# Antibody edits against an HTH LytTR-type domain-containing protein

Target, an HTH LytTR-type domain-containing protein (possibly a single domain of it): QQAPLVTEPAFAYFKTDKRLEQVLFADIEYVEALGDYLRIFLPDRNIVTHLTVKKLLEILPNGLFVRVHRSHIVQLRHIRSMEGNMLRLSSGKELLIGPNYRDEVRNLMKQRLANP

Starting Fv, each chain numbered sequentially (H: heavy, L: light; unprefixed residues are the target's): VH: EVQLVESGGDLVKPGGSLKLSCAASRFDFEFYLMSWVRQTPDKRLEWVATITLYGSRIYYPDSVKGRFTISRDNAKNTLYLQMSSLRSEDTAMYYCARYWDYVMAYWGQGTSVTVSS VL: DVVMTQTPLSLPVSLGDQASISCRSSQSVVDSNGIAYLHWYLQKPGQSPKVLMYKATNRFSGVSDRFSGSGSGTDFTLKISRVEAEDLGVYFCSQFYEGRDTFGAGTKLELK

The predicted pose of the binder on its target:
Amino acid sequence: QQAPLVTEPAFAYFKTDKRLEQVLFADIEYVEALGDYLRIFLPDRNIVTHLTVKKLLEILPNGLFVRVHRSHIVQLRHIRSMEGNMLRLSSGKELLIGPNYRDEVRNLMKQRLANP
Amino acid sequence: EVQLVESGGDLVKPGGSLKLSCAASRFDFEFYLMSWVRQTPDKRLEWVATITLYGSRIYYPDSVKGRFTISRDNAKNTLYLQMSSLRSEDTAMYYCARYWDYVMAYWGQGTSVTVSS
Amino acid sequence: DVVMTQTPLSLPVSLGDQASISCRSSQSVVDSNGIAYLHWYLQKPGQSPKVLMYKATNRFSGVSDRFSGSGSGTDFTLKISRVEAEDLGVYFCSQFYEGRDTFGAGTKLELK
Repeated sequence: QQAPLVTEPAFAYFKTDKRLEQVLFADIEYVEALGDYLRIFLPDRNIVTHLTVKKLLEILPNGLFVRVHRSHIVQLRHIRSMEGNMLRLSSGKELLIGPNYRDEVRNLMKQRLANP
Repeated sequence: EVQLVESGGDLVKPGGSLKLSCAASRFDFEFYLMSWVRQTPDKRLEWVATITLYGSRIYYPDSVKGRFTISRDNAKNTLYLQMSSLRSEDTAMYYCARYWDYVMAYWGQGTSVTVSS
Repeated sequence: DVVMTQTPLSLPVSLGDQASISCRSSQSVVDSNGIAYLHWYLQKPGQSPKVLMYKATNRFSGVSDRFSGSGSGTDFTLKISRVEAEDLGVYFCSQFYEGRDTFGAGTKLELK
């Protein structure tokens, strides 16, 4: 079995109040839930879209994003450090891992430990 | 500490071309939005170009659109600005800048470009 | 296109004075969460610009608490409570929107 050769990054379009926004998944640092809306944090902007955390997780590539809180999704590569349950992201954003998400986050990070 | 070092500034004639480089070190270059900003002889600052982490989005003001091309090589930790069809108005000190939280938090020392007959 | 207007363009002071610099944008720089993408930079003689304040009111690391920022919408102010010699130089405001930046013309803070 051969996987197809992938030459382009994965992306999706998100409806916003101004326009459809093309978003490369690799550009997403983190996502924050705001009531019925999500705010998606990108290097050059943030966008607001009417979508649930659950629906967004279905769109995002498996293994690259993790839900760290009932209201937050983070791209794993943007987690620069973890101290206790506190995550520090590339932007300097600090997030506490929600109690129900600690095992999943720690398990995903263990898979990438250089010194188990 | 973040280090950004620009190079490639020179004296060129109108209509000429020049490629600037910015060598980045002491941070993980691939994680950051980057831009070029120029300071003209009257000391005004003008943003020139912005490029996202993987080049998925690139931005230019009308003053340079179609003449300048920003690019980056994340494997070499280097940002580039290819300038063509240069005009006397492009005479400036060119700075490389790294964003943090949507602000240009770190600037290089600049490289001087002079466009003159 | 966002236009940033700074006043004054030149601000002569004596050491120890309070100084105030205004920055006005042609359209709001505040997002739906109330965050203003309005920044201040200081360029000292012979140096490149350095970030001083970000998102209107936040001091960047290492910046003296003599500096404070305020404002909302389109009107912003930078205040220096007690000018010291190291504060002399040119102050620029800027705004950031979707990968684009616009700078004010600068305010030169100089001794009388």

All structures and binding outcomes here were predicted by computation, and none was measured in an assay.

## H:Y32->Q and H:L53->I

H:Y32 in CDR-H1 grazed S90, and H:L53 in CDR-H2 rested against P43. The edits lowered predicted affinity, so the starting design remained the template. Both new residues kept those contacts, and others formed with L24, S90 and S91. However, H:D28 lost its salt bridge to R80 and H:F31 lost touch with R80, which may have outweighed the gains.

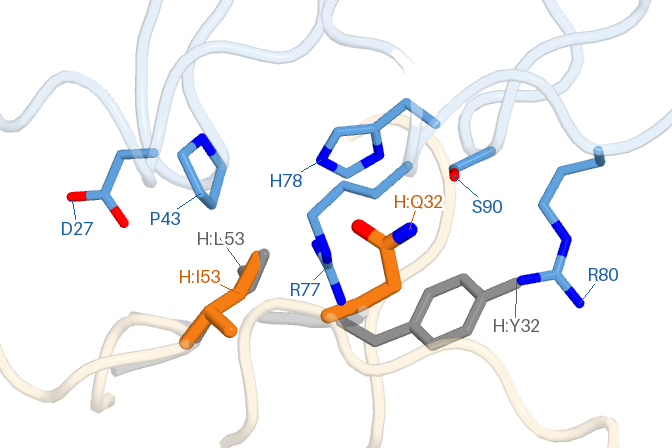
H:L53->I and H:Y32->Q near P43 and S90, with old side chains gray, new ones orange and target residues blue. Dashes in these pictures mark polar contacts in a single prediction; the text goes by what most predictions agree on, which may be fewer bonds.

## H:F31->W and H:S56->R

H:F31 lay against R77, H78 and R80, while H:S56 in CDR-H2 hydrogen-bonded to D27. Relative to the template, this pair greatly weakened the modelled association. The mutant could not be placed reliably, though either larger side chain might have crowded the helical residues opposite.

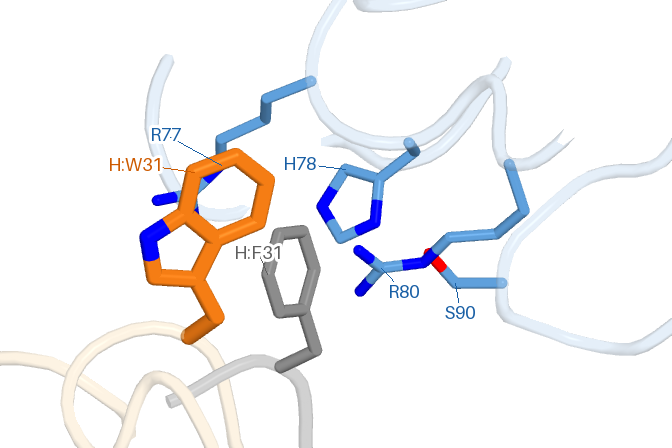
H:F31->W beside R77, H78 and R80.

## H:F31->L and H:D101->P

H:F31 covered the patch around R77, and H:D101 in CDR-H3 only brushed S91. After these edits, the binder showed a large predicted loss in affinity. No dependable complex emerged. Proline restricts the backbone and may have distorted CDR-H3, but its effect was not isolated.

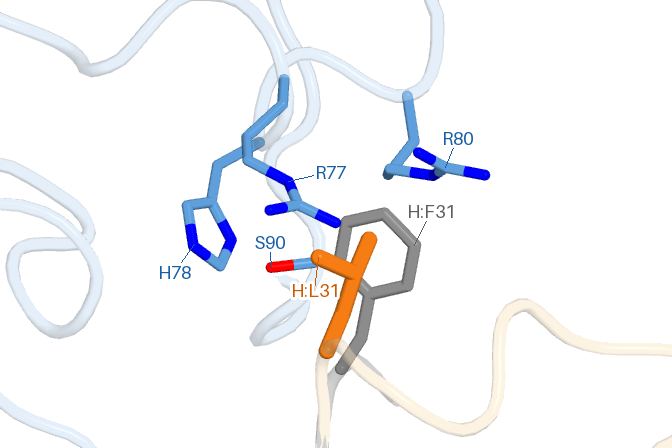
H:F31->L near R77, H78, R80 and S90.

## H:F31->E and L:E98->R

H:F31 faced R77, H78 and R80. L:E98 in CDR-L3 formed a salt bridge with R19 and lay against R45, close to the like-charged E21. The mutant was predicted to bind less readily.

H:E31 kept R77, paired with R80 and hydrogen-bonded to S90, but lost H78. L:R98 paired with E21 while bringing positive charge near R19 and R45. That repulsion, or the loss of nonpolar packing at H:31, probably offset the new salt bridges.

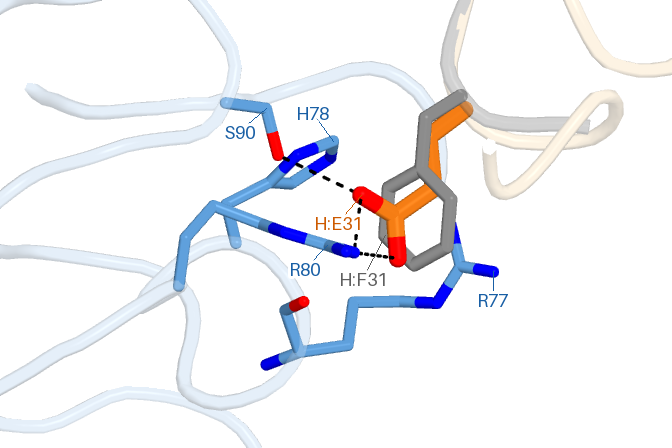
H:F31->E with R77, H78, R80 and S90.

## H:Y102->I and L:N33->S

H:Y102 in CDR-H3 lay along P43, D44 and R45 and hydrogen-bonded to the backbone of L42 and R45. L:N33 in CDR-L1 hydrogen-bonded to R39. The edits sharply lowered predicted affinity. The binding geometry became uncertain, plausibly because isoleucine lacks both the ring and the hydroxyl of tyrosine, although the shorter serine may have contributed.

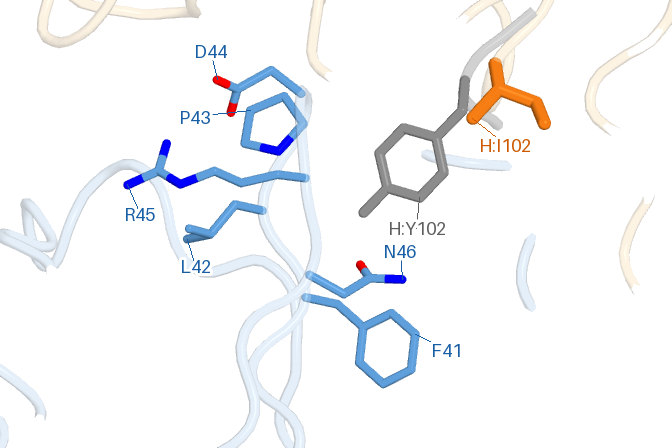
H:Y102->I beside the target segment from F41 to N46.

## H:T52->V and L:E98->Q

H:T52 in CDR-H2 touched D44, and L:E98 paired with R19. Compared with the template, these edits weakened the computed association. H:V52 added contact with P43, and H:R57 gained a salt bridge to D27. L:Q98 still touched R45 but lost the R19 salt bridge, suggesting that a negative charge suited this arginine-flanked position.

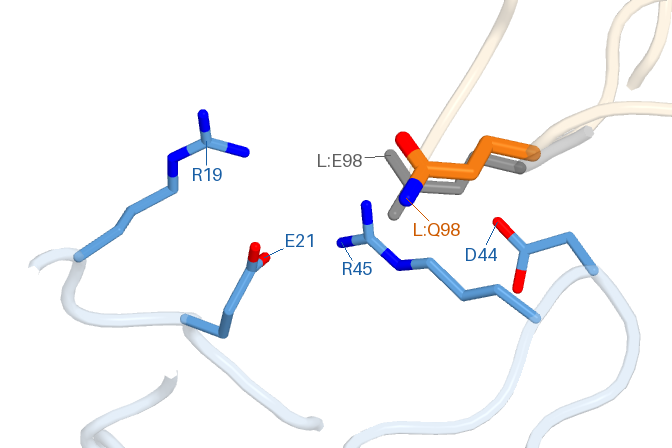
L:E98->Q among R19, E21, D44 and R45.

## H:D28->P and L:N33->F

H:D28 in CDR-H1 formed a salt bridge with R80, and L:N33 hydrogen-bonded to R39. With these edits the binder showed a predicted gain in affinity and became the template.

H:P28 still touched R80, without the charge pairing. L:F33 gave up the hydrogen bond but spread across the strand residues L34, R39 and V48. Covering this largely nonpolar patch was a likely benefit, and proline may have stiffened CDR-H1. Neither edit was tested alone.

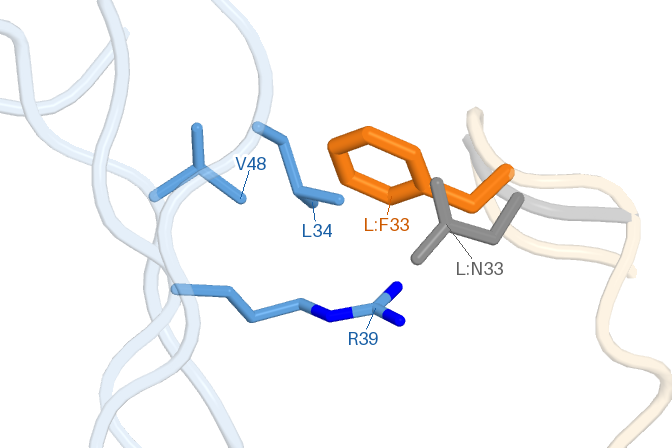
L:N33->F with L34, R39 and V48.

## H:W100->S and L:F96->S

H:W100 in CDR-H3 lay against S91 and G92 and hydrogen-bonded to the S91 backbone. L:F96 in CDR-L3 contacted D44. The mutant was predicted to bind far less readily. It had no reliable placement, perhaps because removing both aromatic rings left the CDR3 loops poorly supported.

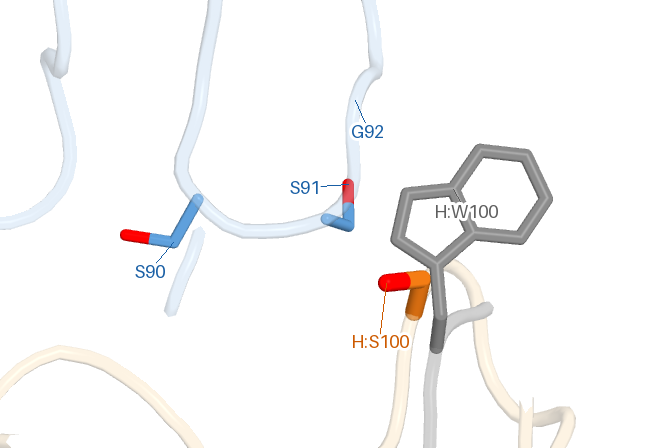
H:W100->S near S90, S91 and G92.

## L:F96->M and L:G99->D

Both CDR-L3 residues met D44, L:F96 through packing and L:G99 through a backbone-to-backbone hydrogen bond. The edits reduced predicted affinity steeply. No trustworthy complex was obtained. Aspartate could have repelled D44 or disturbed a backbone shape that needed glycine, and loss of the L:F96 ring was again a possible cause.

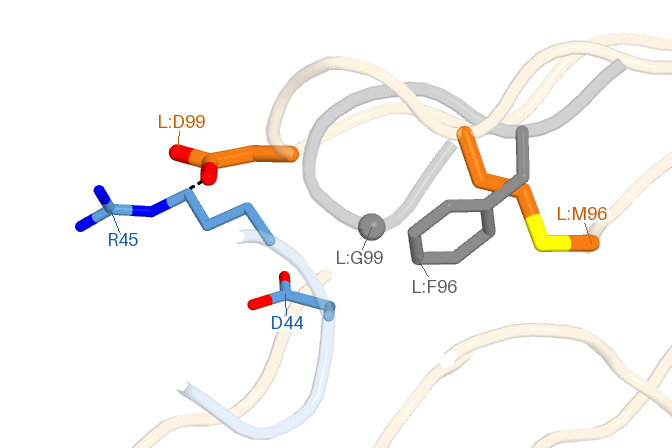
L:F96->M and L:G99->D near D44 and R45.

## H:R57->E and H:D101->S

In the current template, H:R57 in CDR-H2 formed a salt bridge with D44 and lay against R45 despite their like charges. H:D101 skimmed S91. Relative to the template, the pair greatly weakened the modelled association.

The mutant's position was unresolved. Glutamate would have replaced attraction to D44 with repulsion. Alternatively, since both mutants lacking H:D101 fared badly, that aspartate may have supported the shape of CDR-H3.

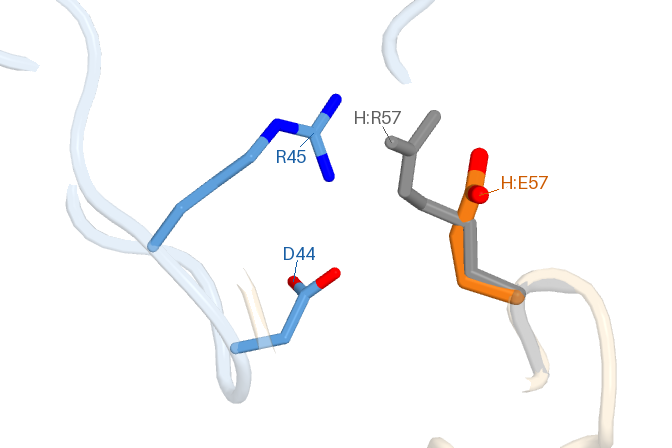
H:R57->E near D44 and R45, with the mutant overlaid on the template's pose.

## H:F31->L and H:W100->F

H:F31 now contacted R77 and H78, and H:W100 lay against S91 and G92, hydrogen-bonding to the former. After the edits, the binder showed a gain in predicted affinity and replaced the template.

Both smaller residues kept their packing partners, although the S91 hydrogen bond disappeared. L:E98 also no longer sat close to E21, possibly easing repulsion. The result suggested that H:D101->P, rather than H:F31->L, had driven the earlier loss, though the template had since changed.

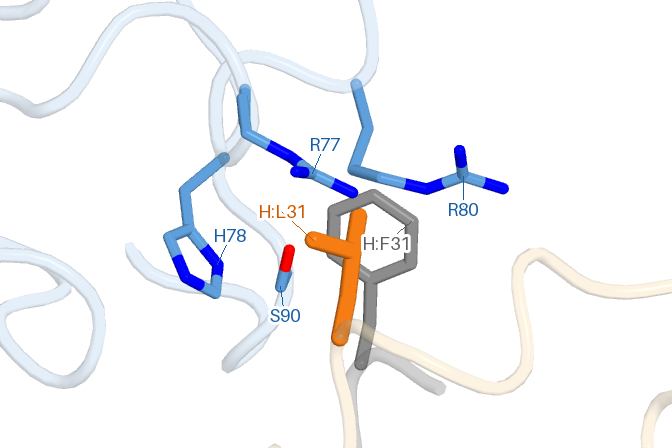
H:F31->L alongside R77, H78, R80 and S90.

## H:E30->D and L:E98->Q

H:E30 in CDR-H1 formed a salt bridge with R77, while the only steady partner of L:E98 was now R45. This mutant was expected to bind less readily. H:D30 kept the salt bridge and H:L31 gained contact with R80, but L:Q98 merely grazed D44 and R45. The looser light-chain contact was the likelier cause.

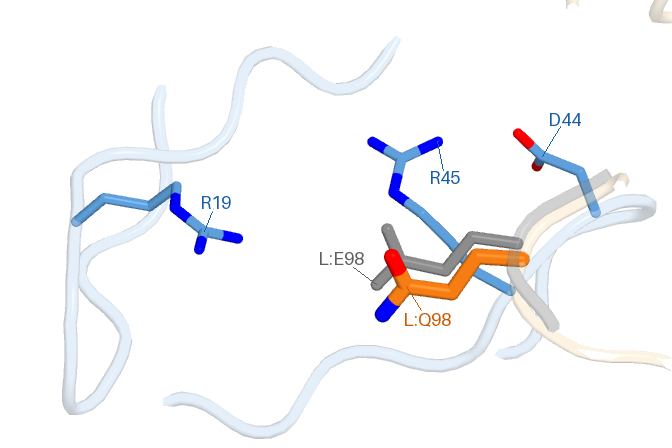
L:E98->Q near R19, D44 and R45.

## H:E30->D and H:F100->T

H:E30 paired with R77, and H:F100 lay against S91 and G92. The edits raised predicted affinity, and both were carried into the template.

H:D30 retained R77, while H:T100 touched only S91, so the contacts did not explain the gain. Tolerance of a small residue at H:100 did cast suspicion on L:F96->S in the earlier double-serine mutant. Likewise, tolerance of H:D30 pointed to L:E98->Q as the liability in the preceding one.

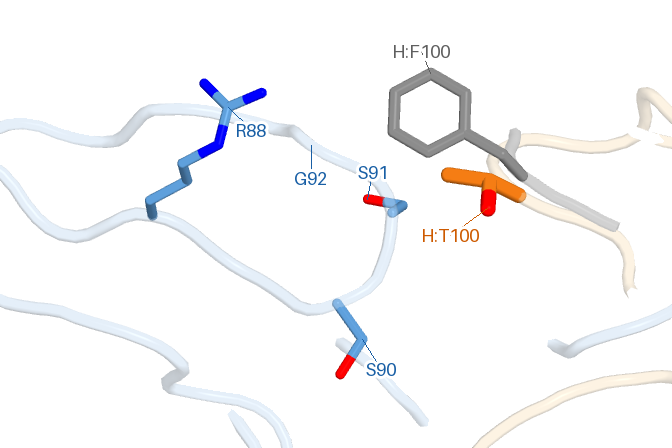
H:F100->T near R88, S90, S91 and G92.

## L:S32->Y and L:E98->Q

L:S32 in CDR-L1 had no consistent target partner, and L:E98 rested against R45. Relative to the template, the edits greatly weakened the predicted association, and both were discarded.

The binder shifted on the target, neither new residue held a stable contact, and H:R57 lost its salt bridge to D44. Every mutant replacing L:E98 had fallen behind its template, but the bulky tyrosine may have deepened this loss.

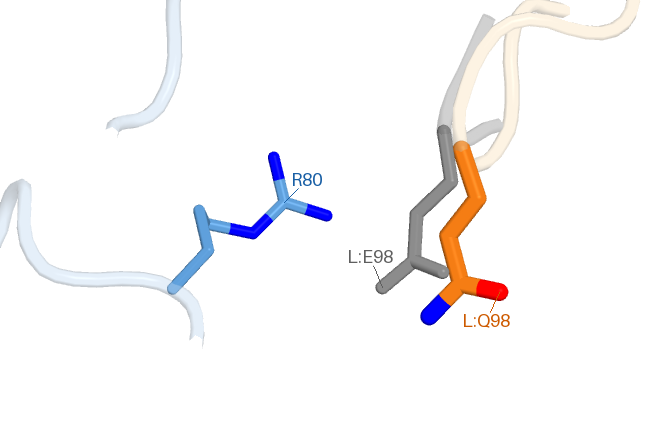
L:E98->Q with R80, showing the template overlaid on the mutant's pose.

## The resulting design

The best design carried H:D28->P, H:E30->D, H:F31->L, H:W100->T and L:N33->F. It had a confidently modelled interface and was predicted to bind far better than the starting Fv.

Its sequence: VH: EVQLVESGGDLVKPGGSLKLSCAASRFPFDLYLMSWVRQTPDKRLEWVATITLYGSRIYYPDSVKGRFTISRDNAKNTLYLQMSSLRSEDTAMYYCARYTDYVMAYWGQGTSVTVSS VL: DVVMTQTPLSLPVSLGDQASISCRSSQSVVDSFGIAYLHWYLQKPGQSPKVLMYKATNRFSGVSDRFSGSGSGTDFTLKISRVEAEDLGVYFCSQFYEGRDTFGAGTKLELK

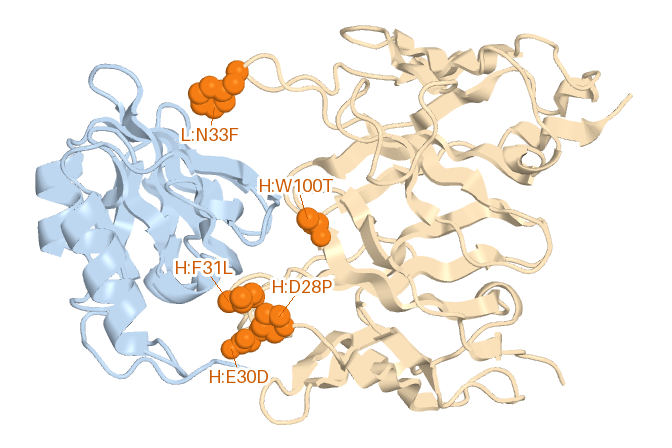
The final complex, with the target pale blue, the binder pale orange and side chains that differ from the start shown as orange spheres.

## What the predictions favored

The interface centered on the target's P43–D44 loop and the adjoining R45. The predictions favored keeping tyrosine at H:102 and H:59 for packing and hydrogen bonds, arginine at H:57 to pair with D44, and phenylalanine at L:96. Glycine at L:99 supplied a backbone bond to D44, and glutamate suited L:98 beside R45.

Around this center, the favored design placed an aromatic ring at L:33 over L34, R39 and V48, with acidic residues at H:30 and L:31 for R77 and R39. It had proline at H:28 against R80, a medium nonpolar side chain at H:31 against R77 and H78, and a small hydrogen-bonding residue at H:56 for D27. Threonine sufficed at H:100 against S91.

The predictions disfavored acidic residues at H:57 or L:99, added bulk at H:31, H:56 or L:32, and replacement of H:D101, H:Y102, L:F96 or L:E98. Because all edits came in pairs, these preferences remained inferences. New salt bridges alone were a poor guide, appearing in mutants that lost predicted affinity.